Researcher: What are we designing against, and where do we start?

Modeller: The target is a G domain-containing protein from Bacteroidota, possibly one domain of a longer chain. Everything here about structure or binding is a computed prediction; nothing has been measured, so whether any of these designs really binds is unknown.

Target sequence: MKKAILITGFNNWGKTRIINHANLFNGRNYKWGQTCRINGINSEFIVENHSNDDYVGKNWIKQLQARIKEVEKNQHNENWNLFTALCPSLENNNNFIHLLNDEMFADYEKHLFLIKYKWENHAELIIKNIQSKLHLIPNASSYVIDQDANIANPDDRTDAKTLAIYNILRTIFP

Starting binder, a 73-residue minibinder: MSKKLKEAEAKQDKITRKSFIAAVKKWDIKGIRELIYNYEHEPEQFALGPKEFNELLIEDAKKILAEKEKEAQ

Folding the sequences together gives this model.
């Protein structure tokens, strides 16, 4: 069964910086028909660093399908999984629950990495709301990537979040 | 979208509303004011459900805030 890694957060919560981070894909060009690797992780990845916030609704689904088709045309090796960004929007045409119920995802394990951002009470409320709704998404798991209040530097906070994600990826891809 | 998913979402929204009210009642006045402010200025980011559902939640939060402000007088 294929796996979908979903770096989950609203715009400006750090999704792109995390995906492009030196300890993940290191700012690599995510070319059509190609896969990428993360050092020490037992998988190749089809990477889309734009979310349903950038390609609204079904256009995000179409973008992912197009990347997959191009890799399938060009690749002999089928050891690949999806790695992309997700906006946990609940608006009608961009509802993340509905998008993850699309037939494209029917045979995927969905791994949502929930990026916790600054507004302590609201961030907690949003994270709990997403977690309470996971049962509405087939084969979904979530992982909270917390904000370390003791780290003042924004780049160091991104480094810490990326390391936490990397360590979980090692357990998903042993 | 299936009828079964829509029914499950509606059921979950009822649970979410009860949990929201219980959580907000525990917050102080400052926290509730920040919640209302954030929803009014960035409603998409702070949404817990569809637009009409979020409007109900914010009305619930405003009622709780008014009661807490009255008790603090």

Researcher: How does that starting design sit on the target?

Modeller: Its first helix runs along the target's helical surface. Binder L5 rests on target N101, E9 hydrogen-bonds to H98, Q12 hydrogen-bonds to S132 and also touches K133, H135 and L136, and F20 lies against L125. In the loops, W27 meets N121 and L125, while Q45 touches F10 and W119 and hydrogen-bonds to W13. F46 covers W119 and H122. L48 rests on N129, and its backbone hydrogen-bonds to N129 and K133. One awkward spot is E44, close to the target's E91, another negative charge. This design is the first parent.

Researcher: What's the binding verdict on the variant with E9L, W27T, Q45H and L48W?

Modeller: Unfavorable: much weaker predicted binding, so the parent stays. On helix 1, L9 gives up the hydrogen bond to H98 and touches L136 instead. In the loops, T27 loses W27's contact with L125 and nearly all of that with N121. H45 keeps F10 but loses W119 and the hydrogen bond to W13. W48 still rests on N129, without the backbone hydrogen bonds. A likely reason is the combined loss of aromatic surface at 27 and polar links elsewhere, but the mutations came together and can't be ranked.

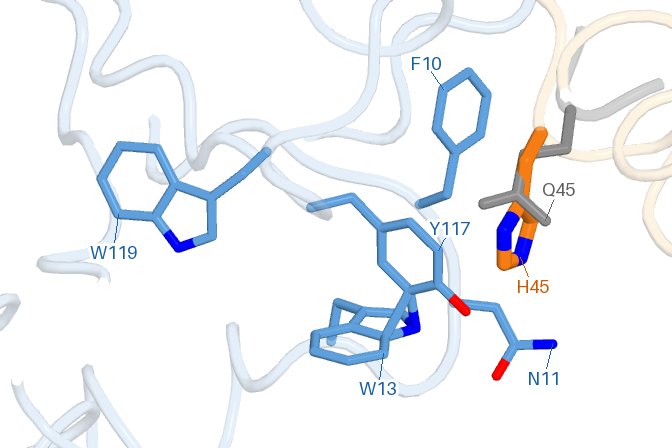
Close-up of Q45H, with the old side chain gray, the new one orange and the target's F10, N11, W13, Y117 and W119 blue. Dashes in these pictures mark polar contacts in a single prediction; the description keeps to bonds found in a majority of the models.

Researcher: Would a variant with E44Q and A47P be preferred over the parent for engaging the target?

Modeller: No, the parent is predicted to bind better, and it is kept. Both positions are in the loop before helix 3. Q44 removes the like charge facing E91, but it scarcely touches the target, only grazing F10. P47 gains contact with F10 and I126 and a backbone hydrogen bond to N129, while neighbouring L48 loses its own backbone bond to that residue. These contacts don't clearly explain the drop: relieving a charge clash and adding contact would normally look helpful.

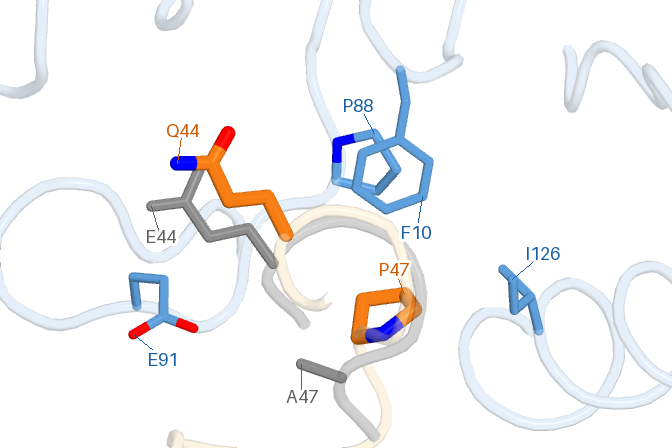
Close-up of A47P and E44Q with the target's F10, P88, E91 and I126.

Researcher: Estimate whether M1F, Q45F, F46Q and L48F together improve, impair or maintain binding.

Modeller: They likely impair it, on the predictions, and the parent carries on. F1, at the flexible start of the chain, loses M1's contact with H98. F45 touches W119, H122 and I126, but no longer reaches F10 or hydrogen-bonds to W13. Q46 gives up F46's place against W119 and H122 and only grazes E91. F48 gains H122 and L125, keeping N129 and the backbone hydrogen bond to K133. The loss of F46's aromatic surface may outweigh what F48 gains, though the variant can't separate the four.

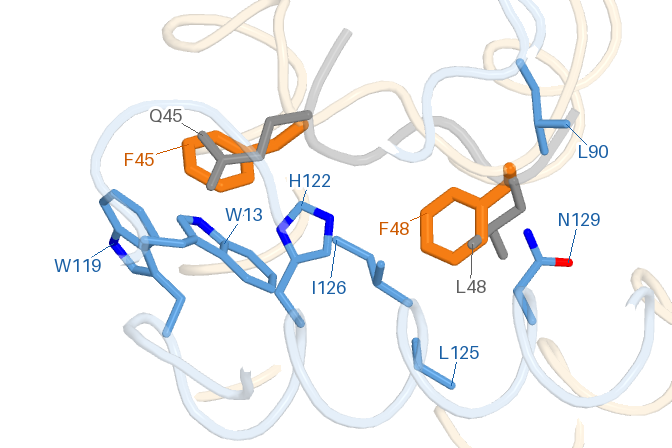
Close-up of L48F and Q45F with the target's W13, L90, W119, H122, L125, I126 and N129.

Researcher: Rank L5G with E34Q against the parent: which binds more strongly?

Modeller: The parent does, by a large predicted margin, and it stays. L5 is on helix 1, resting on N101; E34 is on helix 2 and has no lasting contact in the parent. With both mutations, the model no longer settles on a reliable way of docking, so there are no new contacts to compare. Glycine has no side chain to fill L5's place and also loosens helices, which plausibly matters here, but this pair alone doesn't prove that L5G is responsible.

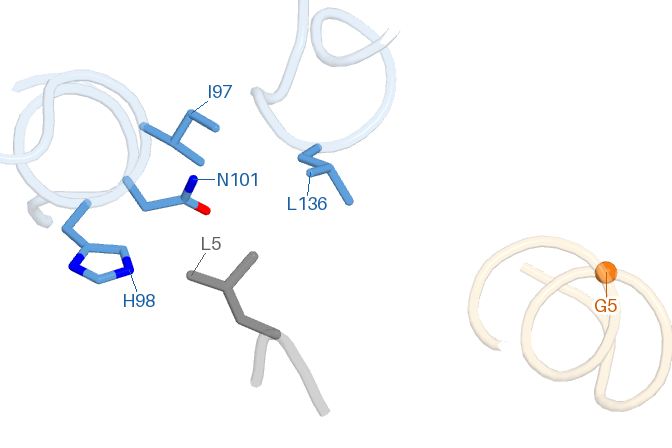
Close-up of L5G, the variant laid onto the earlier design's pose, with the target's I97, H98, N101 and L136.

Researcher: What's the binding verdict on D13Y?

Modeller: Indifferent: no real change in predicted binding, so the parent is unchanged. D13, on helix 1, only grazes K133. Y13 lies against that lysine more fully, and nearby T16 gains a hydrogen bond to it. Perhaps the added contact is offset by losing a negative charge near a positive one.

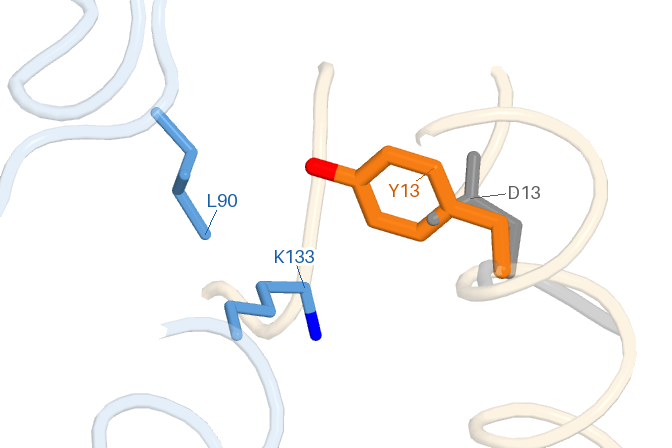
Close-up of D13Y with the target's L90 and K133.

Researcher: Would the E34L variant be preferred over the parent for engaging the target?

Modeller: No; neither is predicted to bind better, and the parent stays. Position 34, on helix 2, has no steady contact with the target as either glutamate or leucine. With nothing for the side chain to press against, swapping charge for grease probably has little to act on.

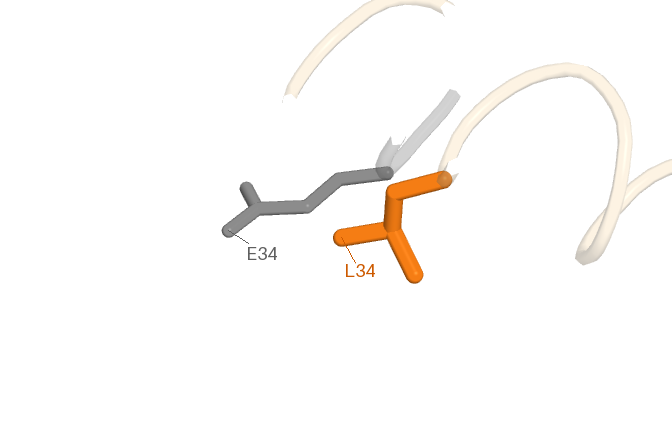
Close-up of E34L, where no target residue is close enough to be drawn.

Researcher: Estimate the effect of Q12N, D13M, F20R and L48F in one variant.

Modeller: It likely impairs binding badly, according to the prediction, and the parent is retained. Three of the mutations are on helix 1 and one is in the later loop. The docking itself becomes unreliable, so the new side chains can't be assigned contacts. In the parent, Q12 hydrogen-bonds to S132 and F20 lies against L125. Replacing F20 with a charged arginine beside a greasy leucine is a plausible cause, but the shorter N12 could contribute too.

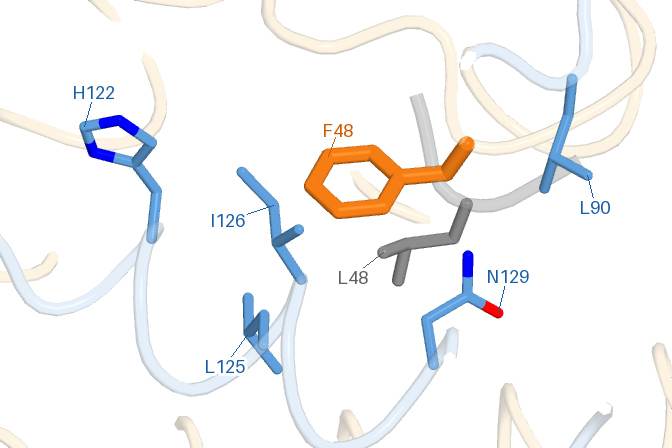
Close-up of L48F with the target's L90, H122, L125, I126 and N129.

Researcher: Now L48F alone. Rank it against the parent.

Modeller: The variant appears stronger in the predictions, and it becomes the new parent. L48 rests on N129, with backbone hydrogen bonds to N129 and K133. F48 still touches N129 and adds L125 and I126, while its backbone keeps only the bond to K133. The larger aromatic side chain probably gains more from those two greasy residues than the lost backbone bond costs. Being a single change, it also shows that L48F need not be what sank the earlier combinations containing it.

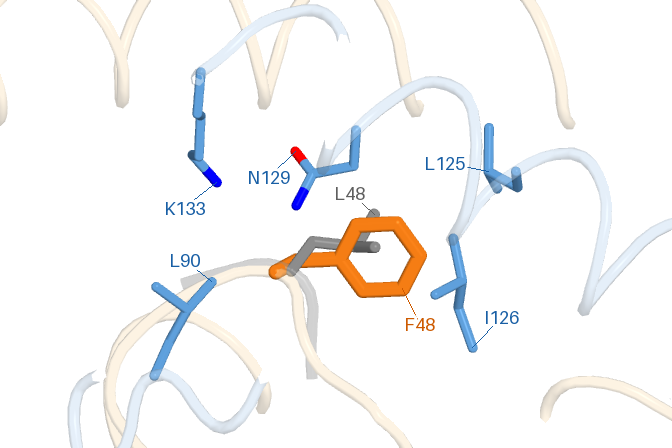
Close-up of L48F with the target's L90, L125, I126, N129 and K133.

Researcher: What's the binding verdict on K14E with N38I, added to that parent?

Modeller: Favorable: stronger predicted binding, so both mutations are carried forward. Position 14, on helix 1, touches nothing steadily before or after. N38, on helix 2, rests on W119 and H122 and hydrogen-bonds to H122. I38 keeps both contacts but not that bond. Nearby, E34 now touches W119, and Q45 gains a backbone hydrogen bond to H122 while leaving W119. Isoleucine's greasy surface may suit W119 better than asparagine's polar one, although K14E isn't ruled out as a contributor.

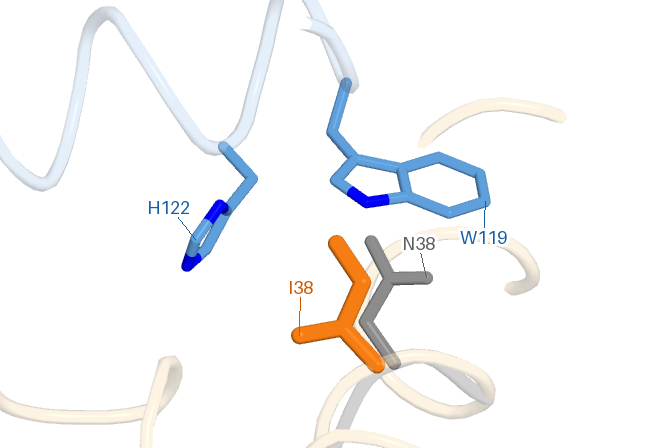
Close-up of N38I with the target's W119 and H122.

Researcher: Would a variant with K6A, S19M, F53L and I58V be preferred over this parent?

Modeller: Yes, it is predicted to bind better, and it becomes the parent. Positions 6, 53 and 58, on helices 1 and 3, have no steady target contact either way. S19, on helix 1, has none either, but M19 reaches K128 and N129. A23 now touches L125, and F48 regains a backbone hydrogen bond to N129, while L35 loses H122. M19's longer side chain is the visible newcomer, but whether it produces the gain can't be read from four mutations at once.

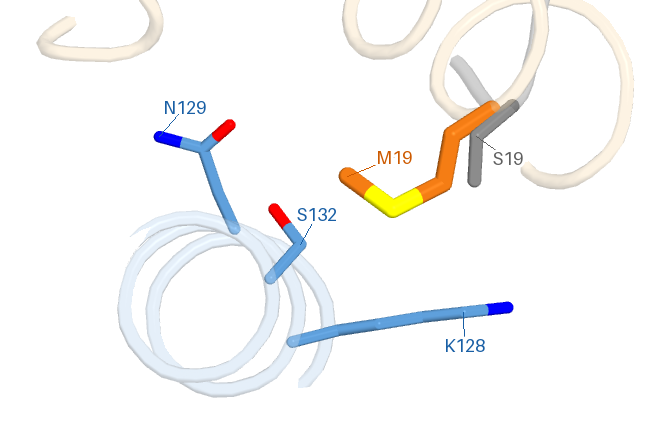
Close-up of S19M with the target's K128, N129 and S132.

Researcher: Then test that position: estimate whether M19A improves, impairs or maintains binding.

Modeller: It likely maintains it: the predictions show about the same strength, and the parent keeps M19. A19 loses the contact with K128 and N129, and A23 loses L125. Since trimming the side chain costs so little, M19's contacts probably add little themselves. That leaves the previous gain largely unexplained by direct contact.

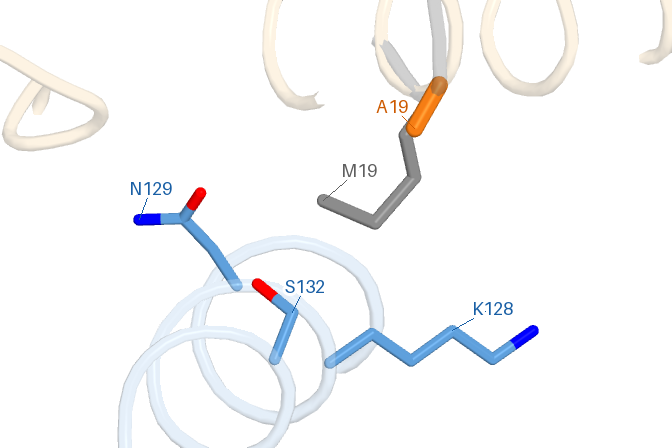
Close-up of M19A with the target's K128, N129 and S132.

Researcher: Rank T16S, W27I, I38Q and Q45V, taken together, against the parent.

Modeller: The parent is predicted to bind more strongly, and it stays. S16, on helix 1, hydrogen-bonds to N129 instead of K133. In the loop, I27 keeps N121 but loses W27's contact with L125. Q38, on helix 2, still touches W119 and H122. V45 keeps F10 and the backbone hydrogen bond to H122, but loses W13 altogether, including the side-chain hydrogen bond that valine cannot make. D13 gains a salt bridge with K133, evidently not enough to compensate. Losing the W13 link is one likely cost, not an isolated one.

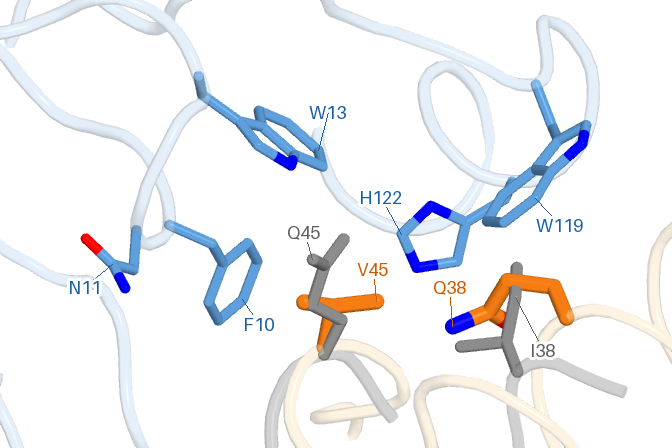
Close-up of Q45V and I38Q with the target's F10, N11, W13, W119 and H122.

Researcher: What's the binding verdict on E34K, now that E34 touches W119?

Modeller: Indifferent: no real change in predicted binding, and the parent stays. K34, on helix 2, rests on W119 just as E34 does, though A23 loses L125. W119 is uncharged, so reversing the charge beside it may matter little.

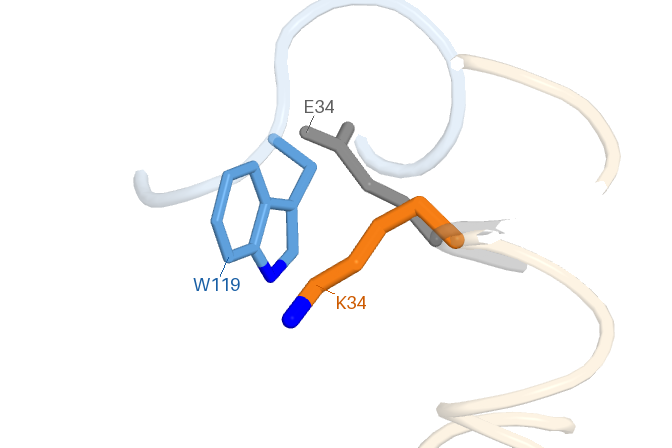
Close-up of E34K with the target's W119.

Researcher: Would Q12R be preferred over the parent?

Modeller: No, the parent is predicted to bind far better, and it is kept. Q12, on helix 1, hydrogen-bonds to S132, to that residue's backbone and to H135, and touches K133 and L136. With R12, the model finds no dependable docking. Arginine brings a bulky positive charge to a spot beside positive K133, so repulsion is a reasonable suspect. This is a single mutation, so the predicted loss belongs to it.

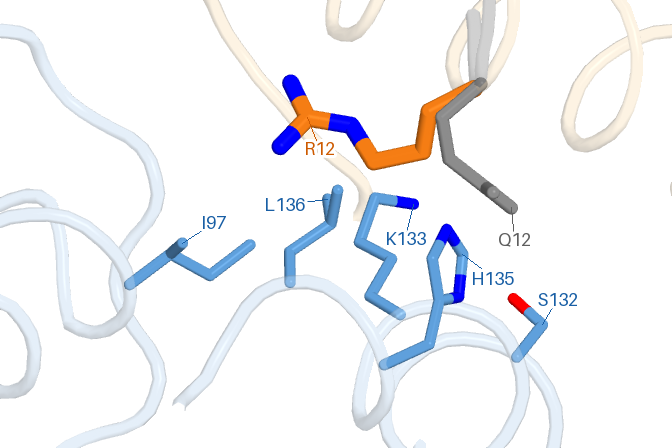
Close-up of Q12R, the variant laid onto the earlier design's pose, with the target's I97, S132, K133, H135 and L136.

Researcher: Estimate the effect of E9L, R33K, P50S and E71A together.

Modeller: They likely maintain binding, with predicted strength about the same, so the parent is unchanged. L9, on helix 1, swaps E9's contact and hydrogen bond with H98 for I97 and L136. Positions 33 and 71 have no steady contact before or after, and 50 only grazes L90. M1 gains N95, but L5 and Q12 leave L136 and Q12 loses its hydrogen bond to S132. The greasy contacts of L9 may roughly balance the polar ones lost.

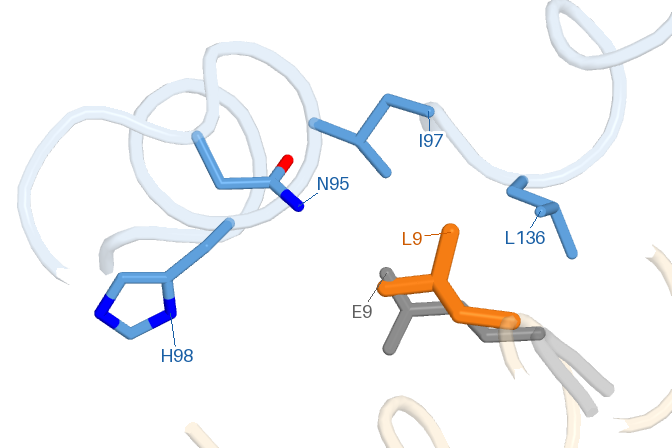
Close-up of E9L with the target's N95, I97, H98 and L136.

Researcher: So which design is the overall best?

Modeller: The parent carrying L48F, K14E, N38I, K6A, S19M, F53L and I58V. It is predicted to bind far better than the starting design, with a confidently modelled interface.

Final sequence: MSKKLAEAEAKQDEITRKMFIAAVKKWDIKGIRELIYIYEHEPEQFAFGPKELNELLVEDAKKILAEKEKEAQ

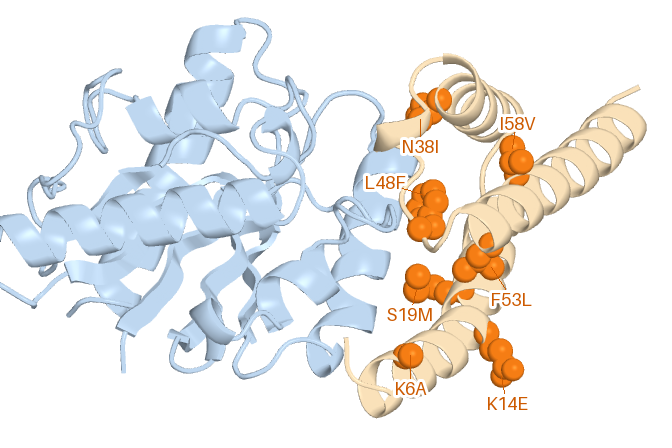
The whole final complex, with the target pale blue, the binder pale orange and the side chains that differ from the start shown as orange spheres.

Researcher: What does this target want from a binder?

Modeller: The predictions favor a greasy, partly aromatic face with a few well-placed polar groups. The clearest lessons come from single mutations. Position 48 favors phenylalanine over leucine, against L125, I126 and N129. Position 12 favors neutral glutamine near S132, K133 and H135; avoid arginine there.

Other lessons are tentative because mutations came together. Keep leucine at 5, near N101 and L136, rather than glycine. Keep aromatic F20 and W27 near L125, and F46 near W119 and H122. At 38, isoleucine looks better suited to W119 and H122 than a polar side chain. At 45, glutamine can hydrogen-bond to W13, and every variant that replaced it fared worse, always alongside other changes.

Some positions are forgiving. Position 13 accepts aspartate or tyrosine, 19 methionine or alanine, and 34 glutamate, leucine or lysine. E9L is tolerated in the later parent, so contact alone doesn't show that a residue matters. Nor does removing a like charge guarantee a gain, as the variant with E44Q shows.